Edits to a nanobody designed against a Natrialba cupin

Target, a cupin from Natrialba: MSYRKVNYEEVDQVSSAMHVLSDPLETEQVGVTVARCDPDWKSKPHDHTDNDHEEVYVLIEGEATVVVDDDPVAMEAGDALWIPPESTRQIRNGDTESAFVLVSAPSLRDDDGDGNGDSDGDGNGSGNGDWLLSGFAG

Starting nanobody, numbered sequentially along the chain: DVQLQASGGGSVQAGGSLRLSCVASQNNFDDYSYGWYRQVPGSQRERVALIGNKKADYAGSVEGRFTISRDNAKNSIYLQMNNLKPEDSAVYYCRASNVGLYWGQGTQVTVSS

Structure prediction before any mutation:
């Protein structure tokens, strides 16, 4: 099988908003969720220190606030917000419906500072592919 | 944080049954979608069964024989496997998914013909 396709409206929701696409797409590392947020909906605050994933929240419709480590970040459609694994995050929707695409993937920076999942740490920035590690690095 | 503890694997003869369990270690259990995946050596991990809030979805090869369920009060996900076949032999993994992905440790299922 060379690809998989799913429409998020066919995926059962959790948390009253979250259509988790990662399972029907059978991804191994990339998390992808569409959140359709009703007025006044809030996600539960959480972080990702246990799986060490970085996240990007893209607001595609409406307006909302994302609280990152107690710092409220106002979001309007088109905004993208990168969130490191150690930060606590919470979506707080306003009084109109909004929609997010939420993406996660394993963080590559652990090898330099955290020691979790030990591997041969290469120095960053050797040669012309400075932003690459063995291929591509973030 | 989600930590997943899978159990219930073992050896059984063809036609037999096993029940796998996966316990999640936290308060926000109901915010996740859950699935069982399996892997034989040299192959990619494949989806076996998924469960969101209440809808279940199955791989065609196990439909009618396997049942996934979740018990939000016990923070647990189960896979009841009936009428087992040798081709069901694999390492089975549970996974919790929302934006982030969380894998449990594998549990071996071996079905003898």
């Amino acid at each position: 099988m060379s690809y998989r396709k799913v429409n998020y409206e066919e995926v059962d929701q959790v948390s009253s908003a979250m259509h988790v696409l990662s399972d029907p797409l059978e991804t191994e590392q990339v998390g992808v969720t569409v959140a359709r947020c009703d007025p006044d909906w809030k996600s539960k605050p959480h972080d990702h220190t246990d799986n060490d994933h970085e996240e990007v929240y893209v607001l595609i419709e409406g307006e909302a606030t994302v609280v990152v480590d107690d710092d409220p970040v106002a979001m309007e459609a088109g905004d993208a917000l990168w969130i490191p694994p150690e930060s606590t995050r919470q979506i707080r929707n306003g009084d109109t419906e909004s929609a997010f695409v939420l993406v996660s993937a394993p963080s590559l920076r652990d090898d330099d500072g955290d020691g979790n999942g030990d591997s041969d740490g290469d120095g960053n920035g050797s040669g012309n592919g400075d932003w690459l590690l063995s291929g591509f690095a973030g | 944080d989600v930590q997943l503890q899978a159990s219930g694997g073992g050896s059984v003869q063809a036609g037999g049954s096993l029940r796998l369990s996966c316990v999640a270690s936290q308060n926000n259990f109901d915010d996740y979608s859950y699935g069982w995946y399996r892997q034989v050596p040299g192959s990619q991990r494949e989806r076996v069964a998924l469960i969101g809030n209440k809808k279940a979805d199955y791989a065609g090869s196990v439909e009618g024989r396997f049942t996934i369920s979740r018990d939000n009060a016990k923070n647990s996900i189960y896979l009841q496997m009936n009428n087992l076949k040798p081709e069901d032999s694999a390492v089975y993994y549970c996974r919790a998914s929302n934006v982030g992905l969380y894998w449990g440790q594998g549990t071996q299922v071996t079905v003898s013909s």

All structures and outcomes described here are computed predictions, plausible but not confirmed by measurement.

1. K55N changes a CDR2 lysine that rests against target Asp12 and hydrogen-bonds to it through the backbone. The variant is predicted to bind worse than the starting design, which remains the parent sequence. No reliable pose emerges, but losing a positive charge beside the aspartate may be the cost.

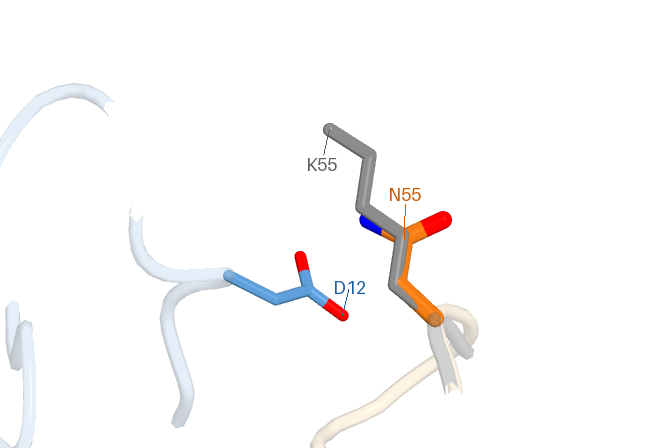
K55N near target Asp12, overlaid on the parent pose, with the old side chain gray, the new one orange and the target blue. The close-ups each come from a single predicted structure, whose polar contacts are dashed; some don't hold up in repeat predictions, and the text doesn't count them.

2. S33T/N98D/Y102V alters CDR1 and CDR3. Ser33 touches target Val20 and Asp23, the Asn98 backbone bonds to target Thr33, and Tyr102 meets target His48, Asp50 and Asn51. A weaker binder is expected. Its placement is uncertain; added negative charge near an acidic target, or the missing aromatic ring, could contribute.

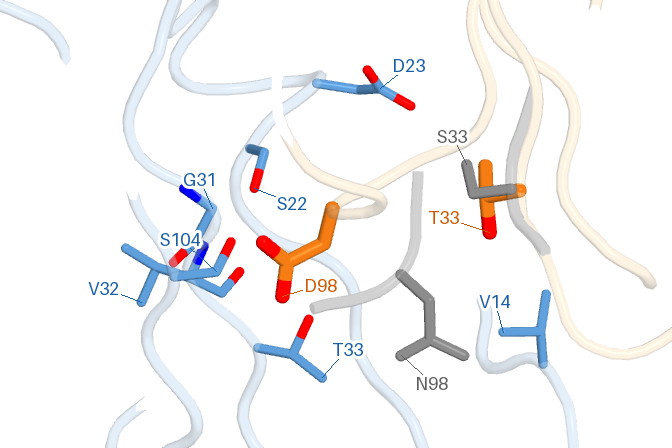
N98D and S33T on the parent pose, near target Ser22, Asp23 and Thr33.

3. N28E/N53R/Y102S replaces Asn28 in CDR1, which grazes target Lys44, Asn53 in CDR2, whose backbone bonds to target Asp12, and Tyr102, which lies on target Asp50 and Asn51. This combination is predicted to bind worse. It has no dependable pose, and although it shares the loss of Tyr102 with trial 2, neither trial isolates that edit.

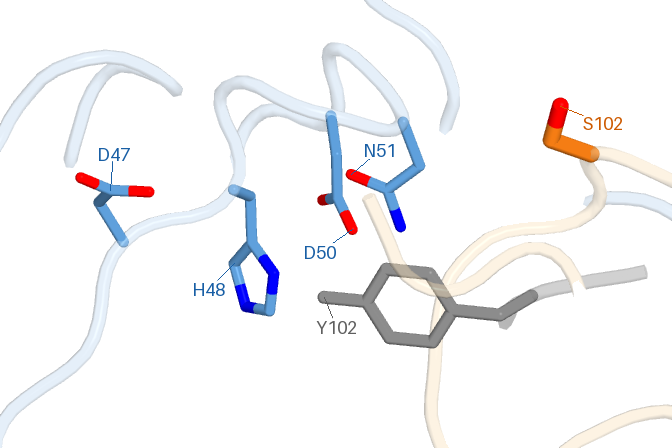
Y102S on the parent pose, beside target His48, Asp50 and Asn51.

4. L101Q puts an amide in CDR3 where leucine lies along target Gln29, Val30 and Gly31. Predicted binding is about the same, and the parent sequence stays. Gln101 hydrogen-bonds to target Ser22, while binder Arg95 loses its bonds to the backbone of target Ser22 and Thr27, so gains and losses may cancel.

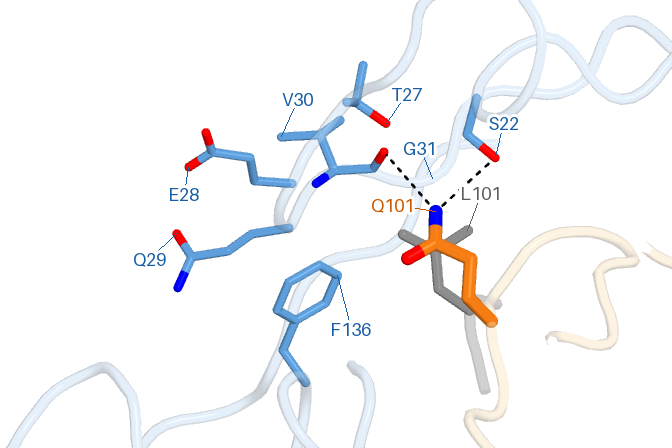
L101Q with target Ser22 and Thr27 through Gly31.

5. V99L lengthens a CDR3 side chain seated against target strand residues Glu55, Leu102, Val103 and Ser104. The variant is predicted to bind better and becomes the parent sequence. Leu99 keeps the same partners and perhaps fills the space more fully. Other contacts rearrange: binder Asn53 gains a backbone bond with target Gln13, while binder Tyr102 loses its bond to target His48.

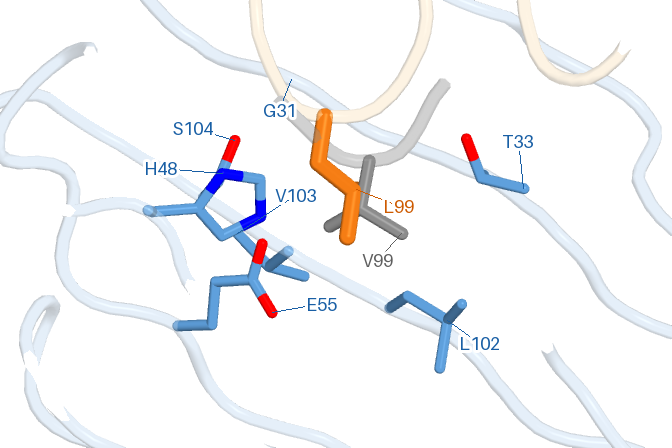
V99L among target Glu55, Leu102, Val103 and Ser104.

6. S97T/N98Y/L101N edits CDR3, where Ser97 bonds to target Asp23, Asn98 meets target Val20 and Thr33, and Leu101 touches target Glu28. The result is expected to be a much weaker binder. It cannot be placed with confidence, so crowding by the bulky tyrosine is only a possibility.

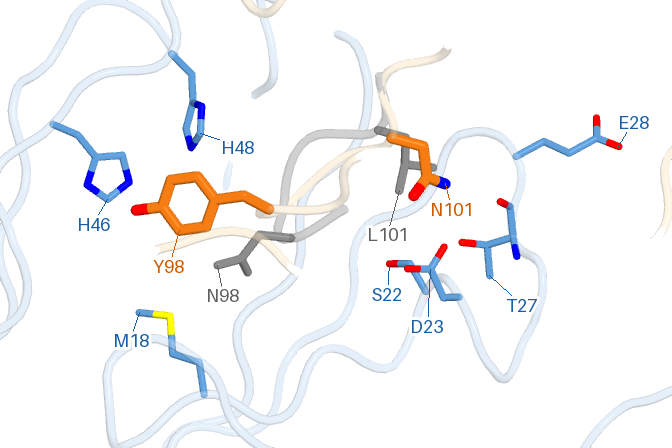
N98Y and L101N on the parent pose, with target Met18, Ser22 and Glu28.

7. Y32V shrinks a CDR1 residue that only brushes target Val14. The variant is predicted to bind far worse. No reliable pose results, and so slight a contact does not explain the drop; the ring may instead support the binder's own loops.

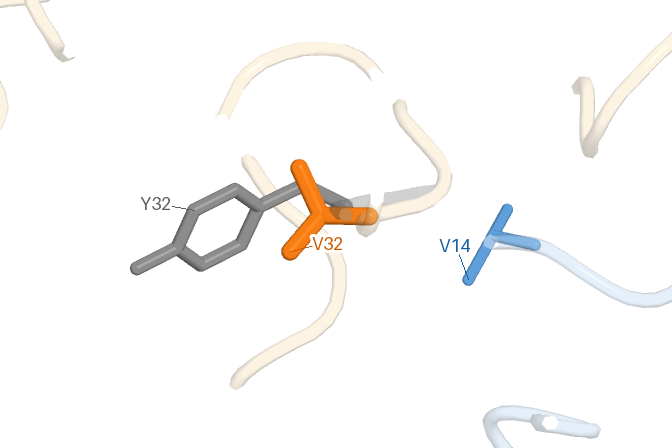
Y32V on the parent pose, next to target Val14.

8. R95Y replaces the CDR3 arginine that forms a salt bridge with target Asp23 and bonds to the backbone of target Ser22 and Thr27. A weaker binder is expected. The new contacts are uncertain, but neutral tyrosine probably cannot replace a charged group that donates several hydrogen bonds.

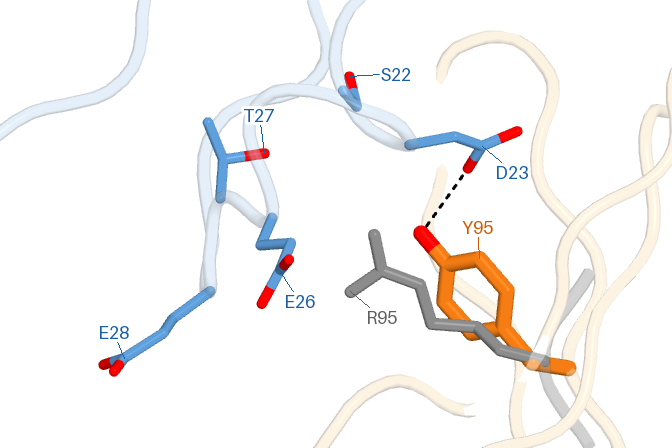
R95Y with target Ser22, Asp23 and Thr27.

9. L50N makes a CDR2 position polar where leucine leans on target Asp23 and Pro24. This design is predicted to bind better, and the edit is carried forward. Asn50 still touches target Asp23, and binder Arg47 gains contact with that aspartate and a backbone bond to target Glu26. An amide plausibly suits this charged patch better than a hydrocarbon does.

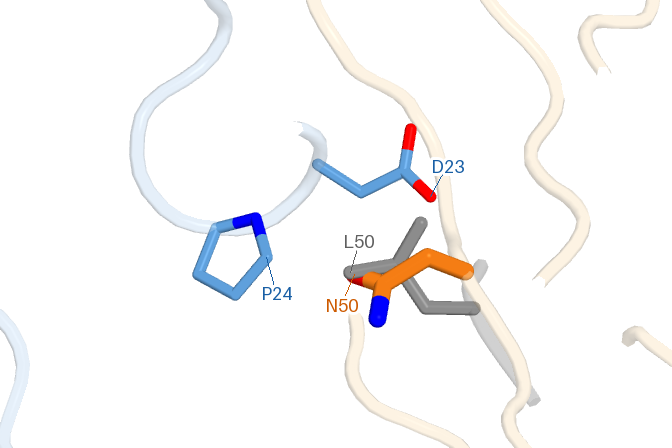
L50N beside target Asp23 and Pro24.

10. N98L removes a CDR3 amide that touches target Val20 and bonds to target Thr33. Predicted binding is essentially unchanged, so the edit is not adopted. Leu98 rests on target Met18 and bonds to Thr33 through its backbone, apparently an even exchange.

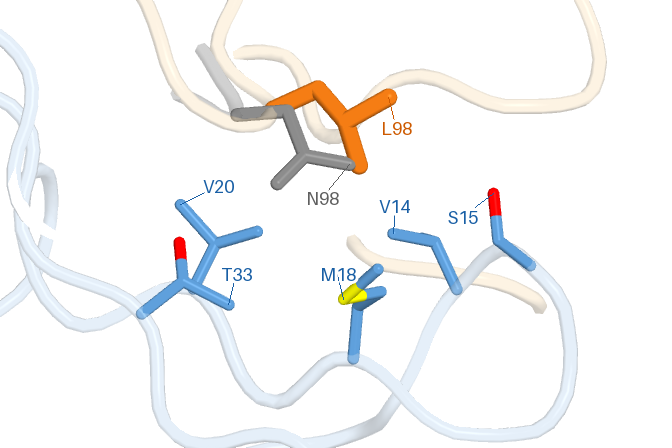
N98L with target Met18, Val20 and Thr33.

11. N98L/G100P/L101N combines the same edit with changes to Gly100, lightly touching target His48, Asn51, His53 and Ser104, and Leu101, lying along target Gln29 to Gly31. The variant is predicted to bind far worse. The binder shifts, Pro100 and Asn101 both meet target Gln29 and His53, and binder Leu99 leaves target Leu102. Proline may distort CDR3, though its effect is not isolated.

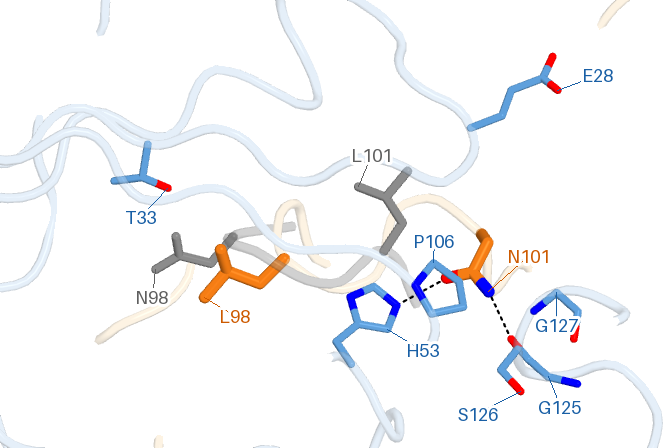
L101N and N98L near target Glu28, Thr33 and His53, with the old binder overlaid on the new pose.

12. G52N/R95T/S97D changes Gly52 in CDR2, which skims target Asp12 to Val14, along with Arg95, paired with target Asp23, and Ser97, just within reach of it. A much weaker binder is expected. No trustworthy pose is available, but removing a positive charge and adding a negative one near Asp23 likely creates repulsion.

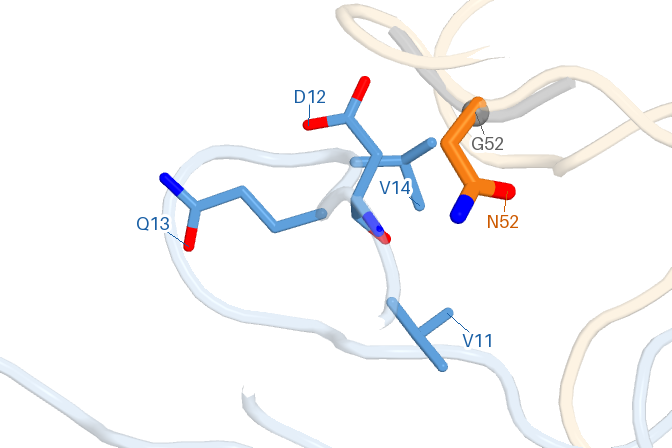
G52N on the parent pose, along target Val11 to Val14.

13. N53G/L99I/L101F spans CDR2 and CDR3. The Asn53 backbone bonds to target Asp12 and Gln13, Leu99 here touches target His46 and Leu102, and Leu101 lines target Gln29 to Gly31. Predicted to bind better, this becomes the parent sequence. Gly53 keeps the backbone bonds, Ile99 sits against target Glu55, Tyr57 and Leu102 to Ser104, and Phe101 covers target Ser22, Glu28, Gln29 and Gly31. Fuller nonpolar packing may be responsible, but no single edit can be credited.

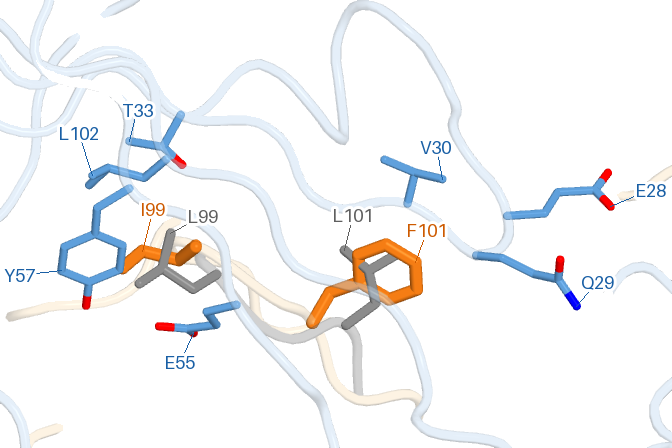
L99I and L101F with target Glu28, Gln29, Glu55, Tyr57 and Leu102.

14. Y32L/S33R/F101Y alters Tyr32, barely reaching target Val14, Ser33, against target Val20, and Phe101, on the patch around target Gln29. The design is expected to be a far weaker binder. Arg33 forms a salt bridge with target Asp23 and Tyr101 meets target Gln29 and His53, but the pose moves and binder Tyr37 and Arg47 stop packing against Asp23. The new contacts may displace better ones, and losing Tyr32 could matter, as in trial 7.

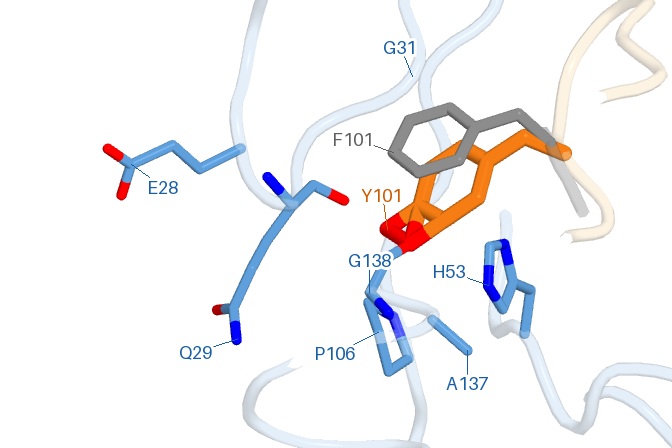
F101Y with target Glu28, Gln29, Gly31 and His53.

15. N28D/G53E/N98L changes Asn28, which has no stable target contact, Gly53, bonded to target Asp12 and Gln13, and Asn98, whose backbone bonds to target Thr33. A stronger binder is expected, and all three edits are kept. Asp28 forms a salt bridge with target Lys44, Glu53 adds packing on target Gln13 and Val14 and bonds to the backbone of Ser15 and Ser16, and Leu98 touches target Met18. Since N98L alone makes little difference in an earlier parent sequence, the acidic residues are plausible contributors.

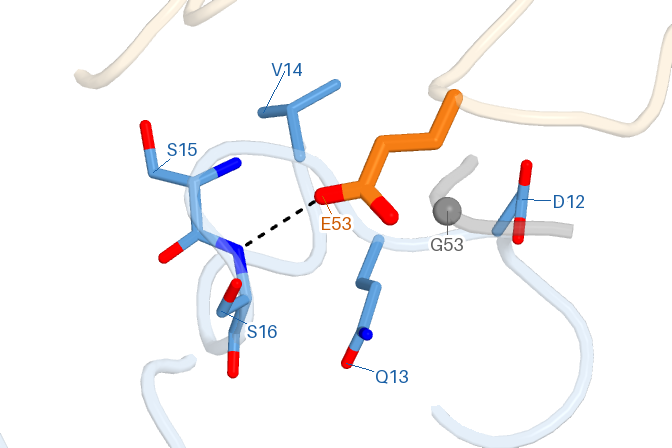
G53E along target Asp12 to Ser16.

16. K54T replaces a CDR2 lysine whose backbone bonds to target Asp12. The variant is predicted to bind about equally well and is not retained. Thr54 makes the same bond, suggesting that the side chain matters little here.

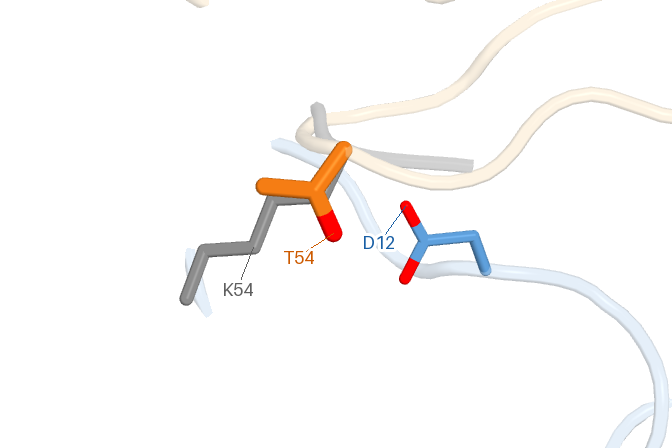
K54T beside target Asp12.

17. I99F places a ring where isoleucine fits against target Glu55, Tyr57 and Leu102 to Ser104. This variant is predicted to bind much worse. Phe99 picks up target Met18, His46 and His48 but leaves Tyr57 and Val103, while binder Phe101 loses target Ser22 and Gly31. The ring is probably too large for the space that aliphatic side chains occupy.

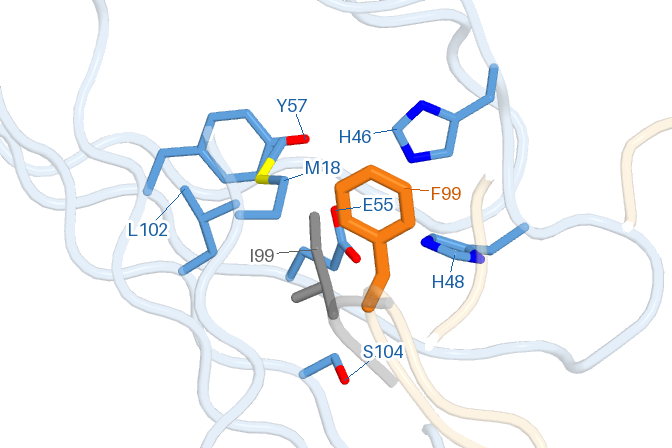
I99F among target Met18, His46, His48, Glu55 and Tyr57.

18. Y34L/G52R/R95N edits Tyr34 in CDR1, which grazes target Asp23, Gly52, close to target Asp12 through Val14, and Arg95, bound to target Ser22, Asp23 and Thr27. A far weaker binder is expected. Arg52 reaches target Asp12 and Val14 and forms its own salt bridge with Asp23, which binder Asn95 hardly contacts. The relocated charge apparently cannot make up for the accompanying losses.

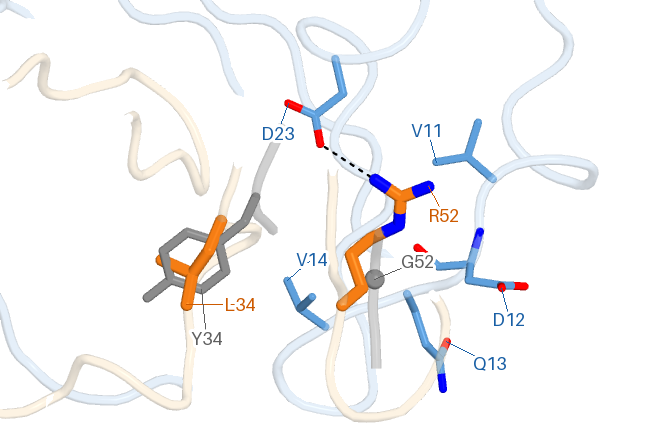
G52R and Y34L with target Asp12, Val14 and Asp23.

The best design, from trial 15, carries N28D/L50N/N53E/N98L/V99I/L101F. It is predicted to bind far better than the starting design, with a confidently modelled interface.

Final sequence: DVQLQASGGGSVQAGGSLRLSCVASQNDFDDYSYGWYRQVPGSQRERVANIGEKKADYAGSVEGRFTISRDNAKNSIYLQMNNLKPEDSAVYYCRASLIGFYWGQGTQVTVSS

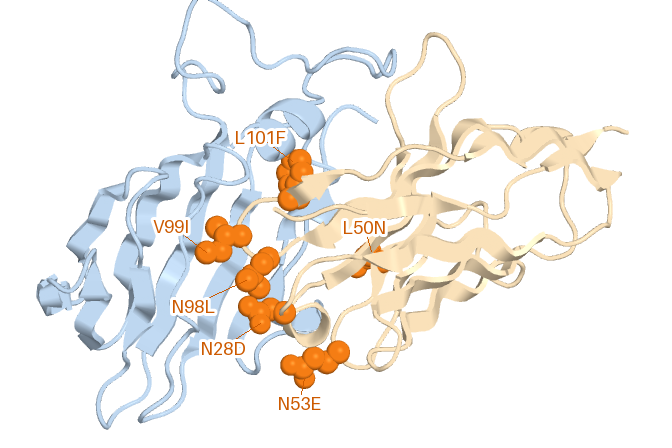
The final complex, with the target pale blue, the binder pale orange and side chains that differ from the start as orange spheres.

The predictions favor a binder that combines nonpolar CDR3 packing with precisely placed polar groups. Binder position 99 suits a branched aliphatic residue, leucine or isoleucine, against the target strands around Glu55 and Leu102. Phenylalanine fits position 101 and leucine position 98, although neither is shown to help alone. Around target Asp23, the preferred binder residues are arginine at 95 and the small, polar asparagine at 50, supported by framework Tyr37 and Arg47.

At the edges, the predictions favor CDR2 backbone bonds to target Asp12 and Gln13, with binder Lys55 retained. As part of a combined change, they also favor acidic residues at binder positions 28 and 53, facing target Lys44 and the Ser15–Ser16 backbone respectively. They argue against phenylalanine at 99 and against replacing binder Arg95 or Tyr32. Less certainly, because the edits come in groups, they discourage replacing binder Gly52, Gly100 or Tyr102.